The target is a Ser/Thr protein phosphatase from Sordariomycetes, or possibly one domain of it: MDLTPTRVISHLLRHHGIPMVVAGELVLNYYNVPRVCHDIEICVPQSCSLEAARLLCSTSLFEPCQLDQQALDNYTEYKRGLPRVRTTDWVNPPQAAVILPASLYGLDPIEKVLVPPVSGPNIHMSKELAHLERRDMTSLPLPRLAPFLRGLAQRYLDSQDDMAMIAVEQLVDGLNLDEAWVQRNLAGSSPALFALVMKQVANKASRIDYVSDNKVTCFIGHQAEADAVRLIPGFE

The starting binder is a nanobody of 116 residues: EVQLVESGGGLVQAGGSLGLSCSASGLTSRILMTGWYRQAPGKQREFVARIRRNGDTRYADTVKGRFTISRDNAKNTVYLQMNSLKPEDTAVYYCSSILPGMESYWGQGTLVTVSS

A model of the two together, with the target as the first chain:
Amino acid sequence: MDLTPTRVISHLLRHHGIPMVVAGELVLNYYNVPRVCHDIEICVPQSCSLEAARLLCSTSLFEPCQLDQQALDNYTEYKRGLPRVRTTDWVNPPQAAVILPASLYGLDPIEKVLVPPVSGPNIHMSKELAHLERRDMTSLPLPRLAPFLRGLAQRYLDSQDDMAMIAVEQLVDGLNLDEAWVQRNLAGSSPALFALVMKQVANKASRIDYVSDNKVTCFIGHQAEADAVRLIPGFE
Amino acid sequence: EVQLVESGGGLVQAGGSLGLSCSASGLTSRILMTGWYRQAPGKQREFVARIRRNGDTRYADTVKGRFTISRDNAKNTVYLQMNSLKPEDTAVYYCSSILPGMESYWGQGTLVTVSS
Repeated sequence: MDLTPTRVISHLLRHHGIPMVVAGELVLNYYNVPRVCHDIEICVPQSCSLEAARLLCSTSLFEPCQLDQQALDNYTEYKRGLPRVRTTDWVNPPQAAVILPASLYGLDPIEKVLVPPVSGPNIHMSKELAHLERRDMTSLPLPRLAPFLRGLAQRYLDSQDDMAMIAVEQLVDGLNLDEAWVQRNLAGSSPALFALVMKQVANKASRIDYVSDNKVTCFIGHQAEADAVRLIPGFE
Repeated sequence: EVQLVESGGGLVQAGGSLGLSCSASGLTSRILMTGWYRQAPGKQREFVARIRRNGDTRYADTVKGRFTISRDNAKNTVYLQMNSLKPEDTAVYYCSSILPGMESYWGQGTLVTVSS
């Protein structure tokens, strides 16, 4: 995973006053979920989506990019009709990015959902990002865990989006979330949302598979790791 | 890695029935969800049905009550039983499975033709 295209997008949008927050598989990796990353996913205010795409394409660093209709399926249908760009010849192979309204995942207003700036040596990086420079990742506008997880859960409740539900399960497993975390962070949520996430916490052991050596959750091998992931900025 | 092979396609009269199979090999214990999709000539691929690891199923509105998805874990096979077939069900049917990293694997498809 190369962060350079994501950091370029972040710099360009910030320089032109467009708020953004990173979403998608990179954020799942940040929270210790072993996803394969596809498109870069960024959220902006809904009114800025076309402006953000136009701005990026005005730089010669990006060009418009349509999804092939043959590539659309249940797992990518949410991208239908969203602005999409790809890097030009400065990245090989080209890297695509999709621009999402922040409201799609409950990440509006963006300034309220960001991980606060962090400094010093106390930053834990998930093993999924161990190959990356820490400062490259922490310089990105990342969502705090609670708003991010809540938004995915609400999307499942609203639309039966299986991908959102799998992401919720995986966040629970990647971070070994417990009842105390759910009480602290989701007690003010609807009863349906609270119950949905609590069920995933209760079912952690049932998702451990025999193929991996992981013993704590399907994504965590031992208790020392379970303790360390709580130190990821944004965990709360 | 997972390999998927569909079988059971063929020609059937309207009102008839046909059963499709999706046989999986490789890292099959890691599959989170398997689904059936179909594509008619000149049209976009569309969702038909899916079954999650925990057994939960979901169906497209156009097939509810006529199609049933099921799984045999001992054989690593997912089935699609299609009843009350209509000419508009004519398509190449594909199965697809996803793993925890959201790696998608697809079969090569099996043709179903429903004649009037």

The site combines a helical stretch of the target, carrying acidic D162 and E169, hydrophobic M163 and I166, and polar Q170, with loops around V36, Y75 and Y210. The nanobody's CDR2 arginines pair with the two acids, CDR1 reaches the Y210 loop, and CDR3 lies against the helix and the other two loops. Numbering is sequential along each chain and follows no antibody scheme. Every structure and outcome here is a prediction, with no measured affinity behind it.

Round 1 makes the substitution S29I in CDR1, and predicted binding is much weaker. The serine rests against target Y210, whereas the isoleucine variant cannot be placed reliably on the target. A branched hydrophobic group may fit poorly here, but there are no trustworthy new contacts to check.

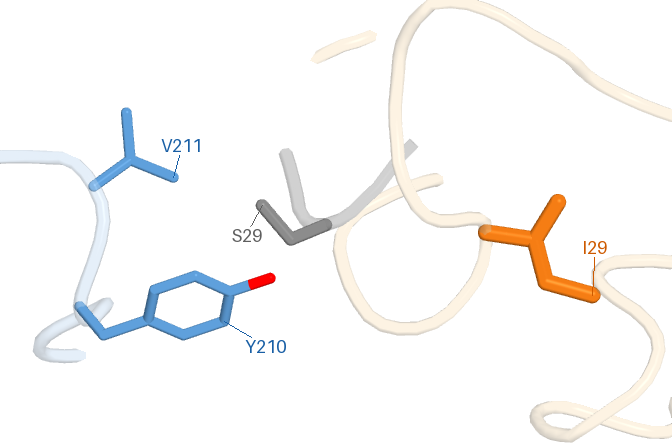
S29I laid onto the earlier design's pose near target Y210 and V211, with the old side chain gray, the new one orange and target residues blue. Dashes in these pictures mark polar contacts in a single prediction; some don't hold up in repeat predictions, and the text doesn't count them.

Round 2 tries S29G/L32F, with a strongly negative predicted effect. Binder L32 starts at the fringe of target I166 and Q170, and again no dependable pose emerges. Glycine might loosen CDR1, or phenylalanine might crowd the helix.

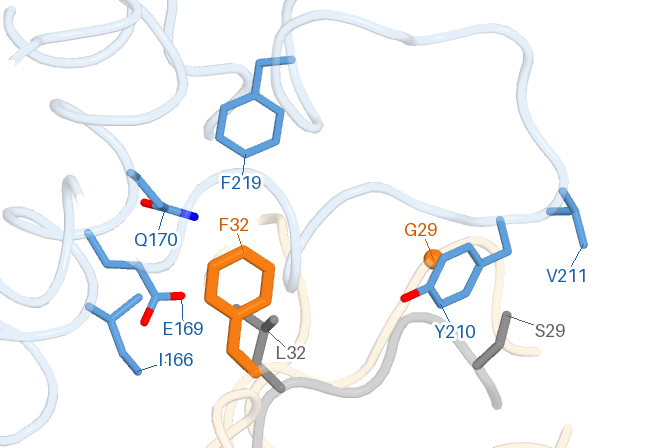
S29G/L32F, with target I166, Q170, Y210 and V211 among the neighbors.

In round 3, S29V/R30F/G101A is predicted to bind more weakly. Valine gives up target Y210 and only grazes V211, while binder position 30 moves from V211 to acidic D209, an unlikely partner for phenylalanine. In CDR3, A101 keeps the backbone hydrogen bond to target V36. The starting design remains the best so far.

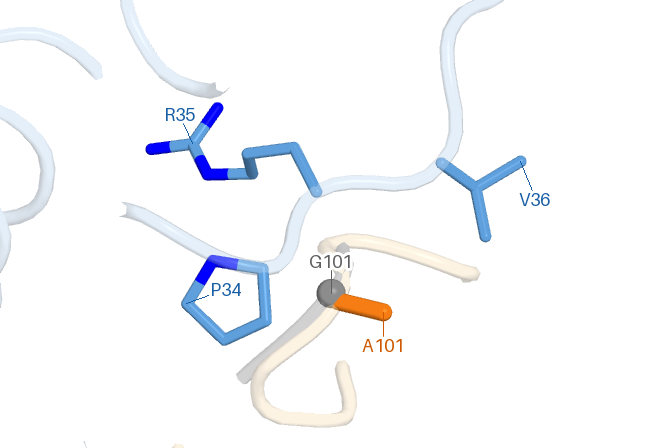
G101A beside target P34, R35 and V36.

Round 4 tests R53A in CDR2, and predicted binding is stronger. The arginine brushes target R207, while alanine has no lasting contact, so relief of charge repulsion is one possible reason. The pose also shifts: binder R30 meets target D209, and binder Y37 trades target N74 for L72. This becomes the best design so far.

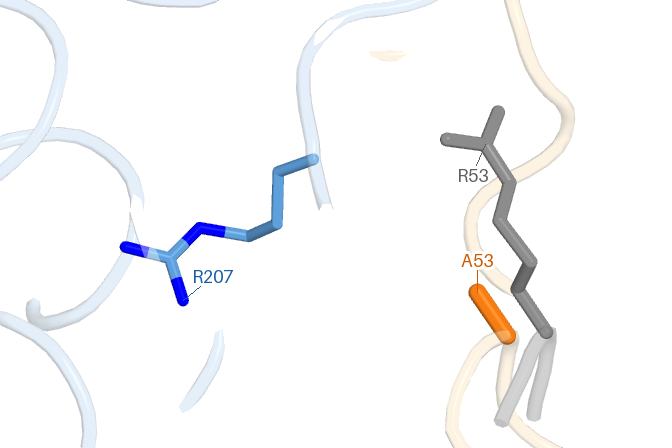
R53A and target R207.

Round 5 adds M102N in CDR3, and the predicted effect is strongly negative. Methionine lies against target R35 and M163. Asparagine hydrogen bonds to R35 but loses M163, and binder S104 loses its bond to target D73. The new polar contact apparently cannot repay those losses.

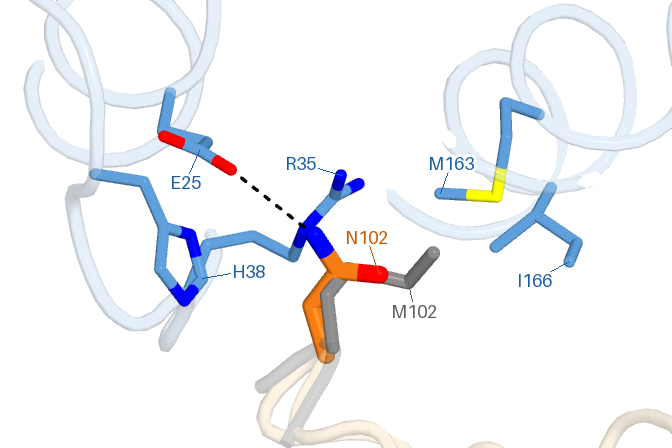
M102N among target R35, H38, M163 and I166.

With P100A/G101T in round 6, predicted binding is weaker. The backbone hydrogen bonds to target Q170 and V36 both survive, but alanine lacks proline's contact with target F219. That loss may matter, or threonine may strain a loop shape that glycine allows.

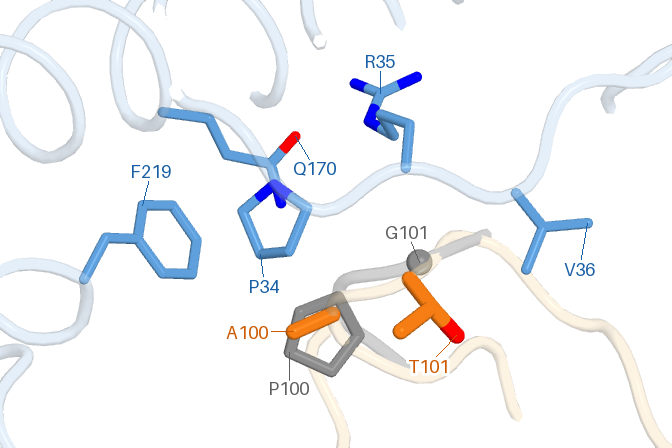
P100A/G101T near target V36, Q170 and F219.

Round 7 combines A53R/P100S/M102G, and the variant is predicted to bind much more tightly. G102 gives up methionine's contacts and makes a backbone hydrogen bond to target Y75, perhaps because the loop can now settle closer. S100 holds the bond to target Q170 but leaves F219, the restored R53 again skims target R207, and binder R58 gains contact with target Q160. This round alone cannot divide the credit. All three substitutions carry forward, undoing round 4.

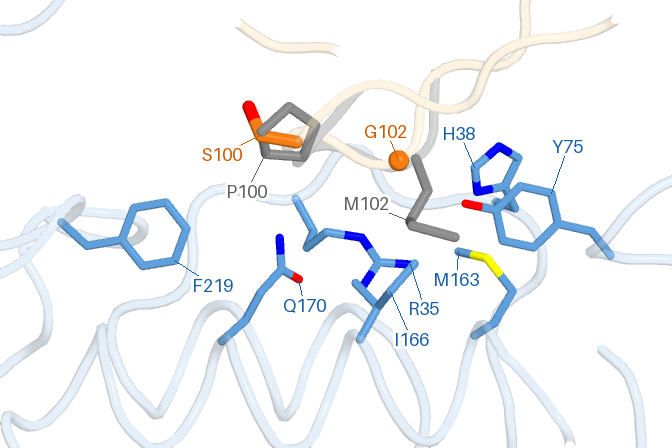
M102G and P100S with target R35, Y75, M163, Q170 and F219.

Round 8 makes the single change G102A, and predicted binding is far weaker. Alanine touches target R35, but the backbone bond to Y75 disappears. Since only a methyl group is added, the likely explanation is that this bond needs glycine's small size or its unusual backbone freedom.

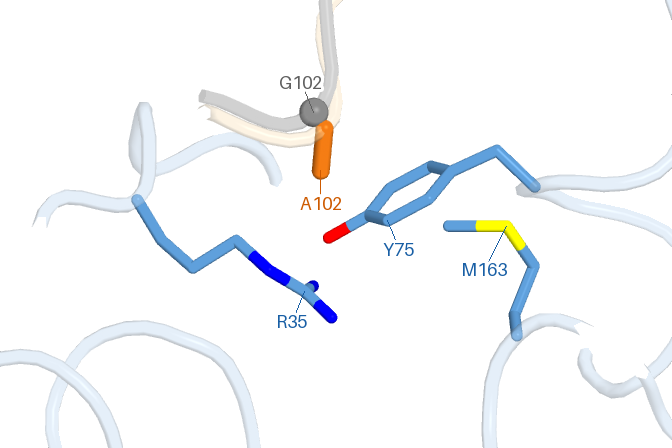
G102A beside target R35, Y75 and M163.

For S29A/R58I/G101Y in round 9, the predicted effect is strongly negative. Isoleucine cannot make R58's salt bridge to target D162, and binder R50 loses packing against the same acid. Y101 keeps the backbone bond to target V36 and adds contact with P34, while A29 stays peripheral. The lost charge pair is a plausible cause, though it is not isolated.

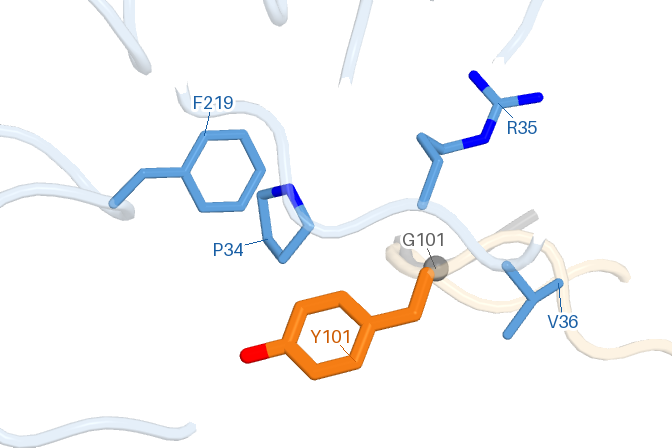
G101Y near target P34, R35, V36 and F219.

Round 10 brings M33L/R58S/I98L, which is predicted to bind more weakly. S58 falls out of contact, and L33 meets target D162 more loosely than methionine does. In CDR3, L98 keeps target M163 but exchanges N74 for Y75. Binder R52 picks up a salt bridge to D162, which may partly make up for the missing arginine.

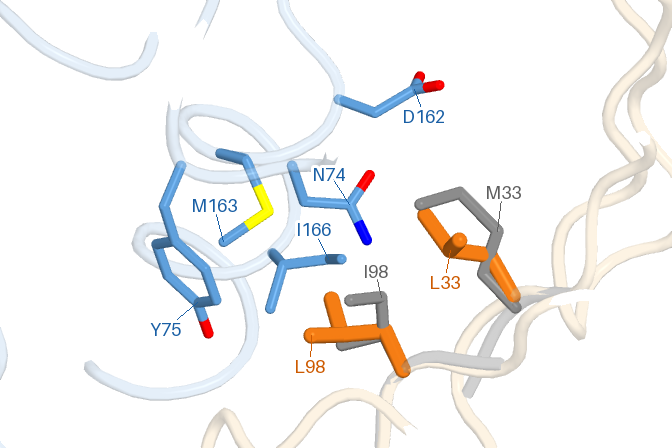
I98L and M33L with target N74, Y75, D162, M163 and I166.

In round 11, L32F/I98R/S104T makes predicted binding much weaker. In the best design so far, L32 leans on target I166, I98 sits against target N74 and M163, and S104 grazes target Y75. The variant has no reliable pose, so any explanation is tentative, but arginine would bring a charge into a partly hydrophobic spot.

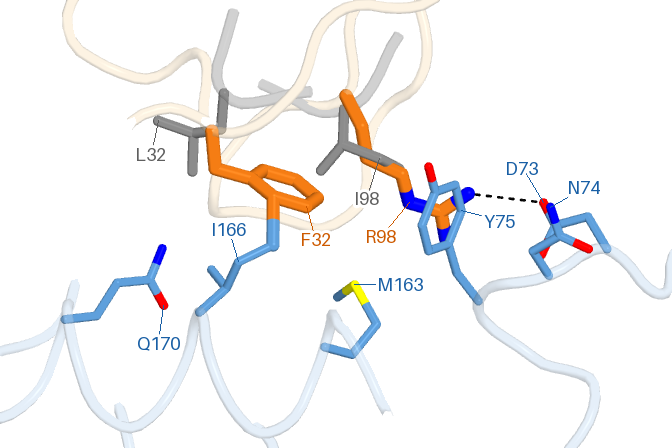
I98R and L32F near target N74, M163, I166 and Q170.

Round 12 tries T34V/S100L/G102M, and the predicted effect is again strongly negative. Binder position 34 has no steady contact either way, and L100 reaches target F219. M102 lies against target R35, M163 and I166 but forfeits the backbone bond to Y75. As in round 8, that bond seems worth more than side-chain packing.

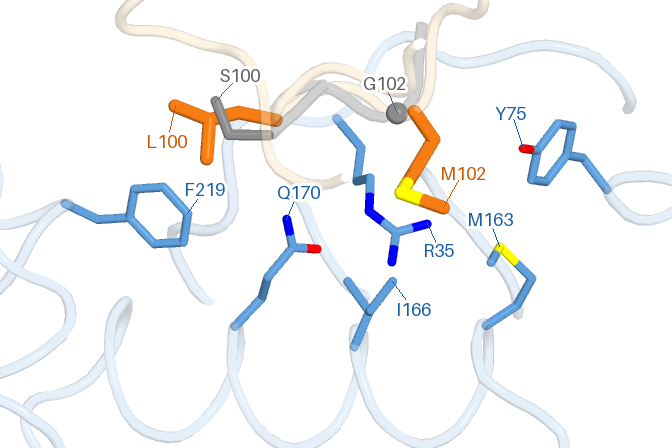
G102M and S100L with target R35, Y75, M163, I166 and F219.

The I98L/G102M variant of round 13 is predicted to bind far more weakly. L98 retains target M163 but loses N74, and methionine once more removes the bond to target Y75. Binder S104 regains its hydrogen bond to target D73, apparently too little to compensate.

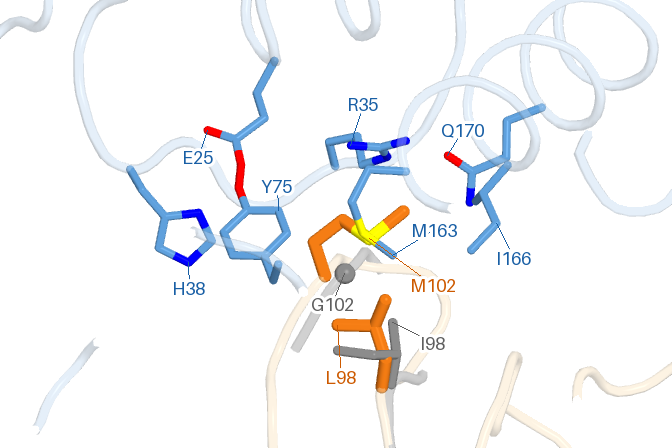
G102M and I98L among target R35, Y75, M163 and I166.

Round 14 tests T57I in CDR2, and predicted binding is essentially unchanged. Neither side chain engages the target in a sustained way, which fits the neutral result. The substitution is not kept.

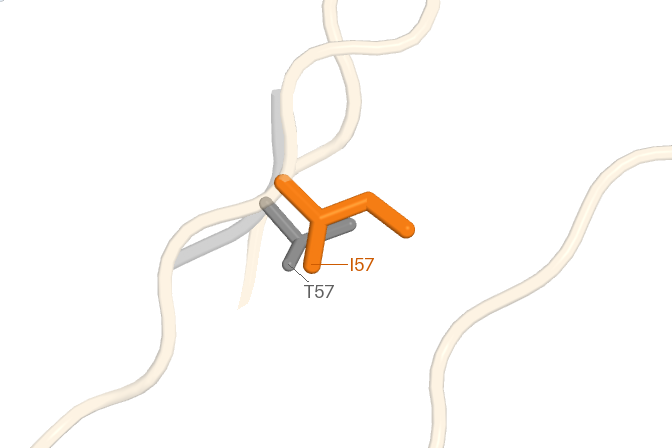
T57I, with no target residue close enough to draw.

With R52Q/I98Y/S100I in round 15, predicted binding is much weaker. Glutamine loses the salt bridge to target E169. Y98 hydrogen bonds to target R35 and spreads across Y75, M163 and I166, and I100 reaches target F219, yet binder G102 loses its bond to Y75. The bulky tyrosine may displace the loop, although the missing charge could matter as much.

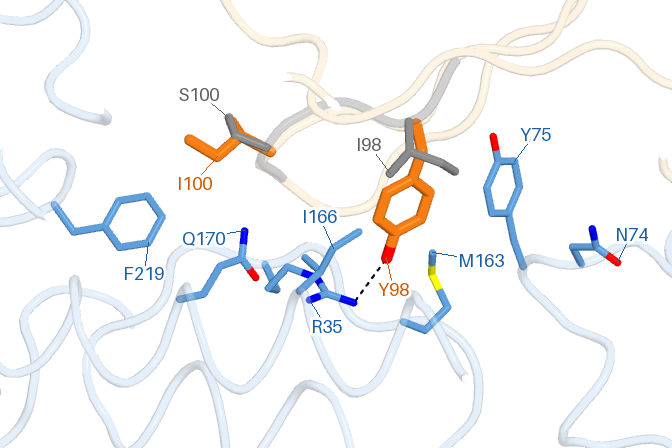
I98Y and S100I near target R35, Y75, M163, I166 and F219.

Round 16 makes L32I/S100L, and the predicted effect is positive. L100 keeps the backbone bond to target Q170 and adds contact with F219, an aromatic ring well suited to a hydrophobic partner. Unlike in round 12, G102 is still present. I32 stays against target I166, which binder R52 now also touches. Either substitution could be responsible, and both are kept.

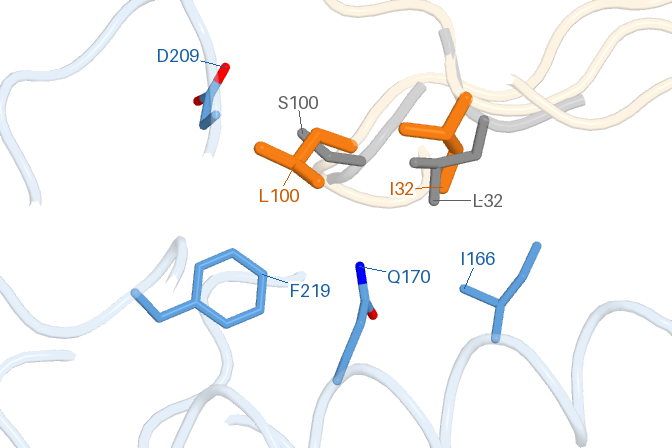
S100L and L32I with target I166, Q170, D209 and F219.

The best design overall differs from the start by L32I/P100L/M102G and is predicted to bind much more tightly: EVQLVESGGGLVQAGGSLGLSCSASGLTSRIIMTGWYRQAPGKQREFVARIRRNGDTRYADTVKGRFTISRDNAKNTVYLQMNSLKPEDTAVYYCSSILLGGESYWGQGTLVTVSS

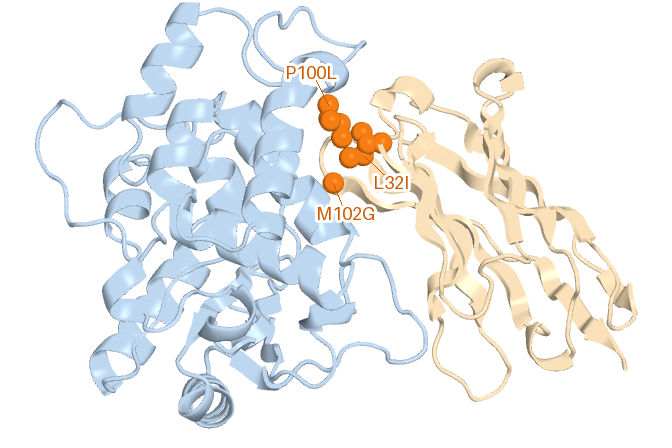
The whole final complex, with the target pale blue, the binder pale orange and side chains that differ from the start as orange spheres.

Against this target, the predictions favor a CDR3 that binds through its backbone, with binder positions 100, 101 and 102 hydrogen bonding to target Q170, V36 and Y75. Glycine at 102 has the clearest support, since even alanine is very costly. Around it, the best design uses medium-sized hydrophobic side chains: L100 against target F219, I98 against M163, and I32 and M33 against I166. Binder R50 and R58 pair with target D162, and binder R52 with E169, while framework residues Y37, R45 and W106 hold the target's L72 to N74 loop.

The predictions argue against adding a side chain at binder position 102 and against isoleucine at 29. Replacing G101, removing R52 or R58, and putting phenylalanine at 32 or arginine or tyrosine at 98 also accompany weaker predicted binding, though only in combination with other substitutions. Extra hydrophobic contact appears worthwhile only when the backbone bonds and salt bridges stay in place.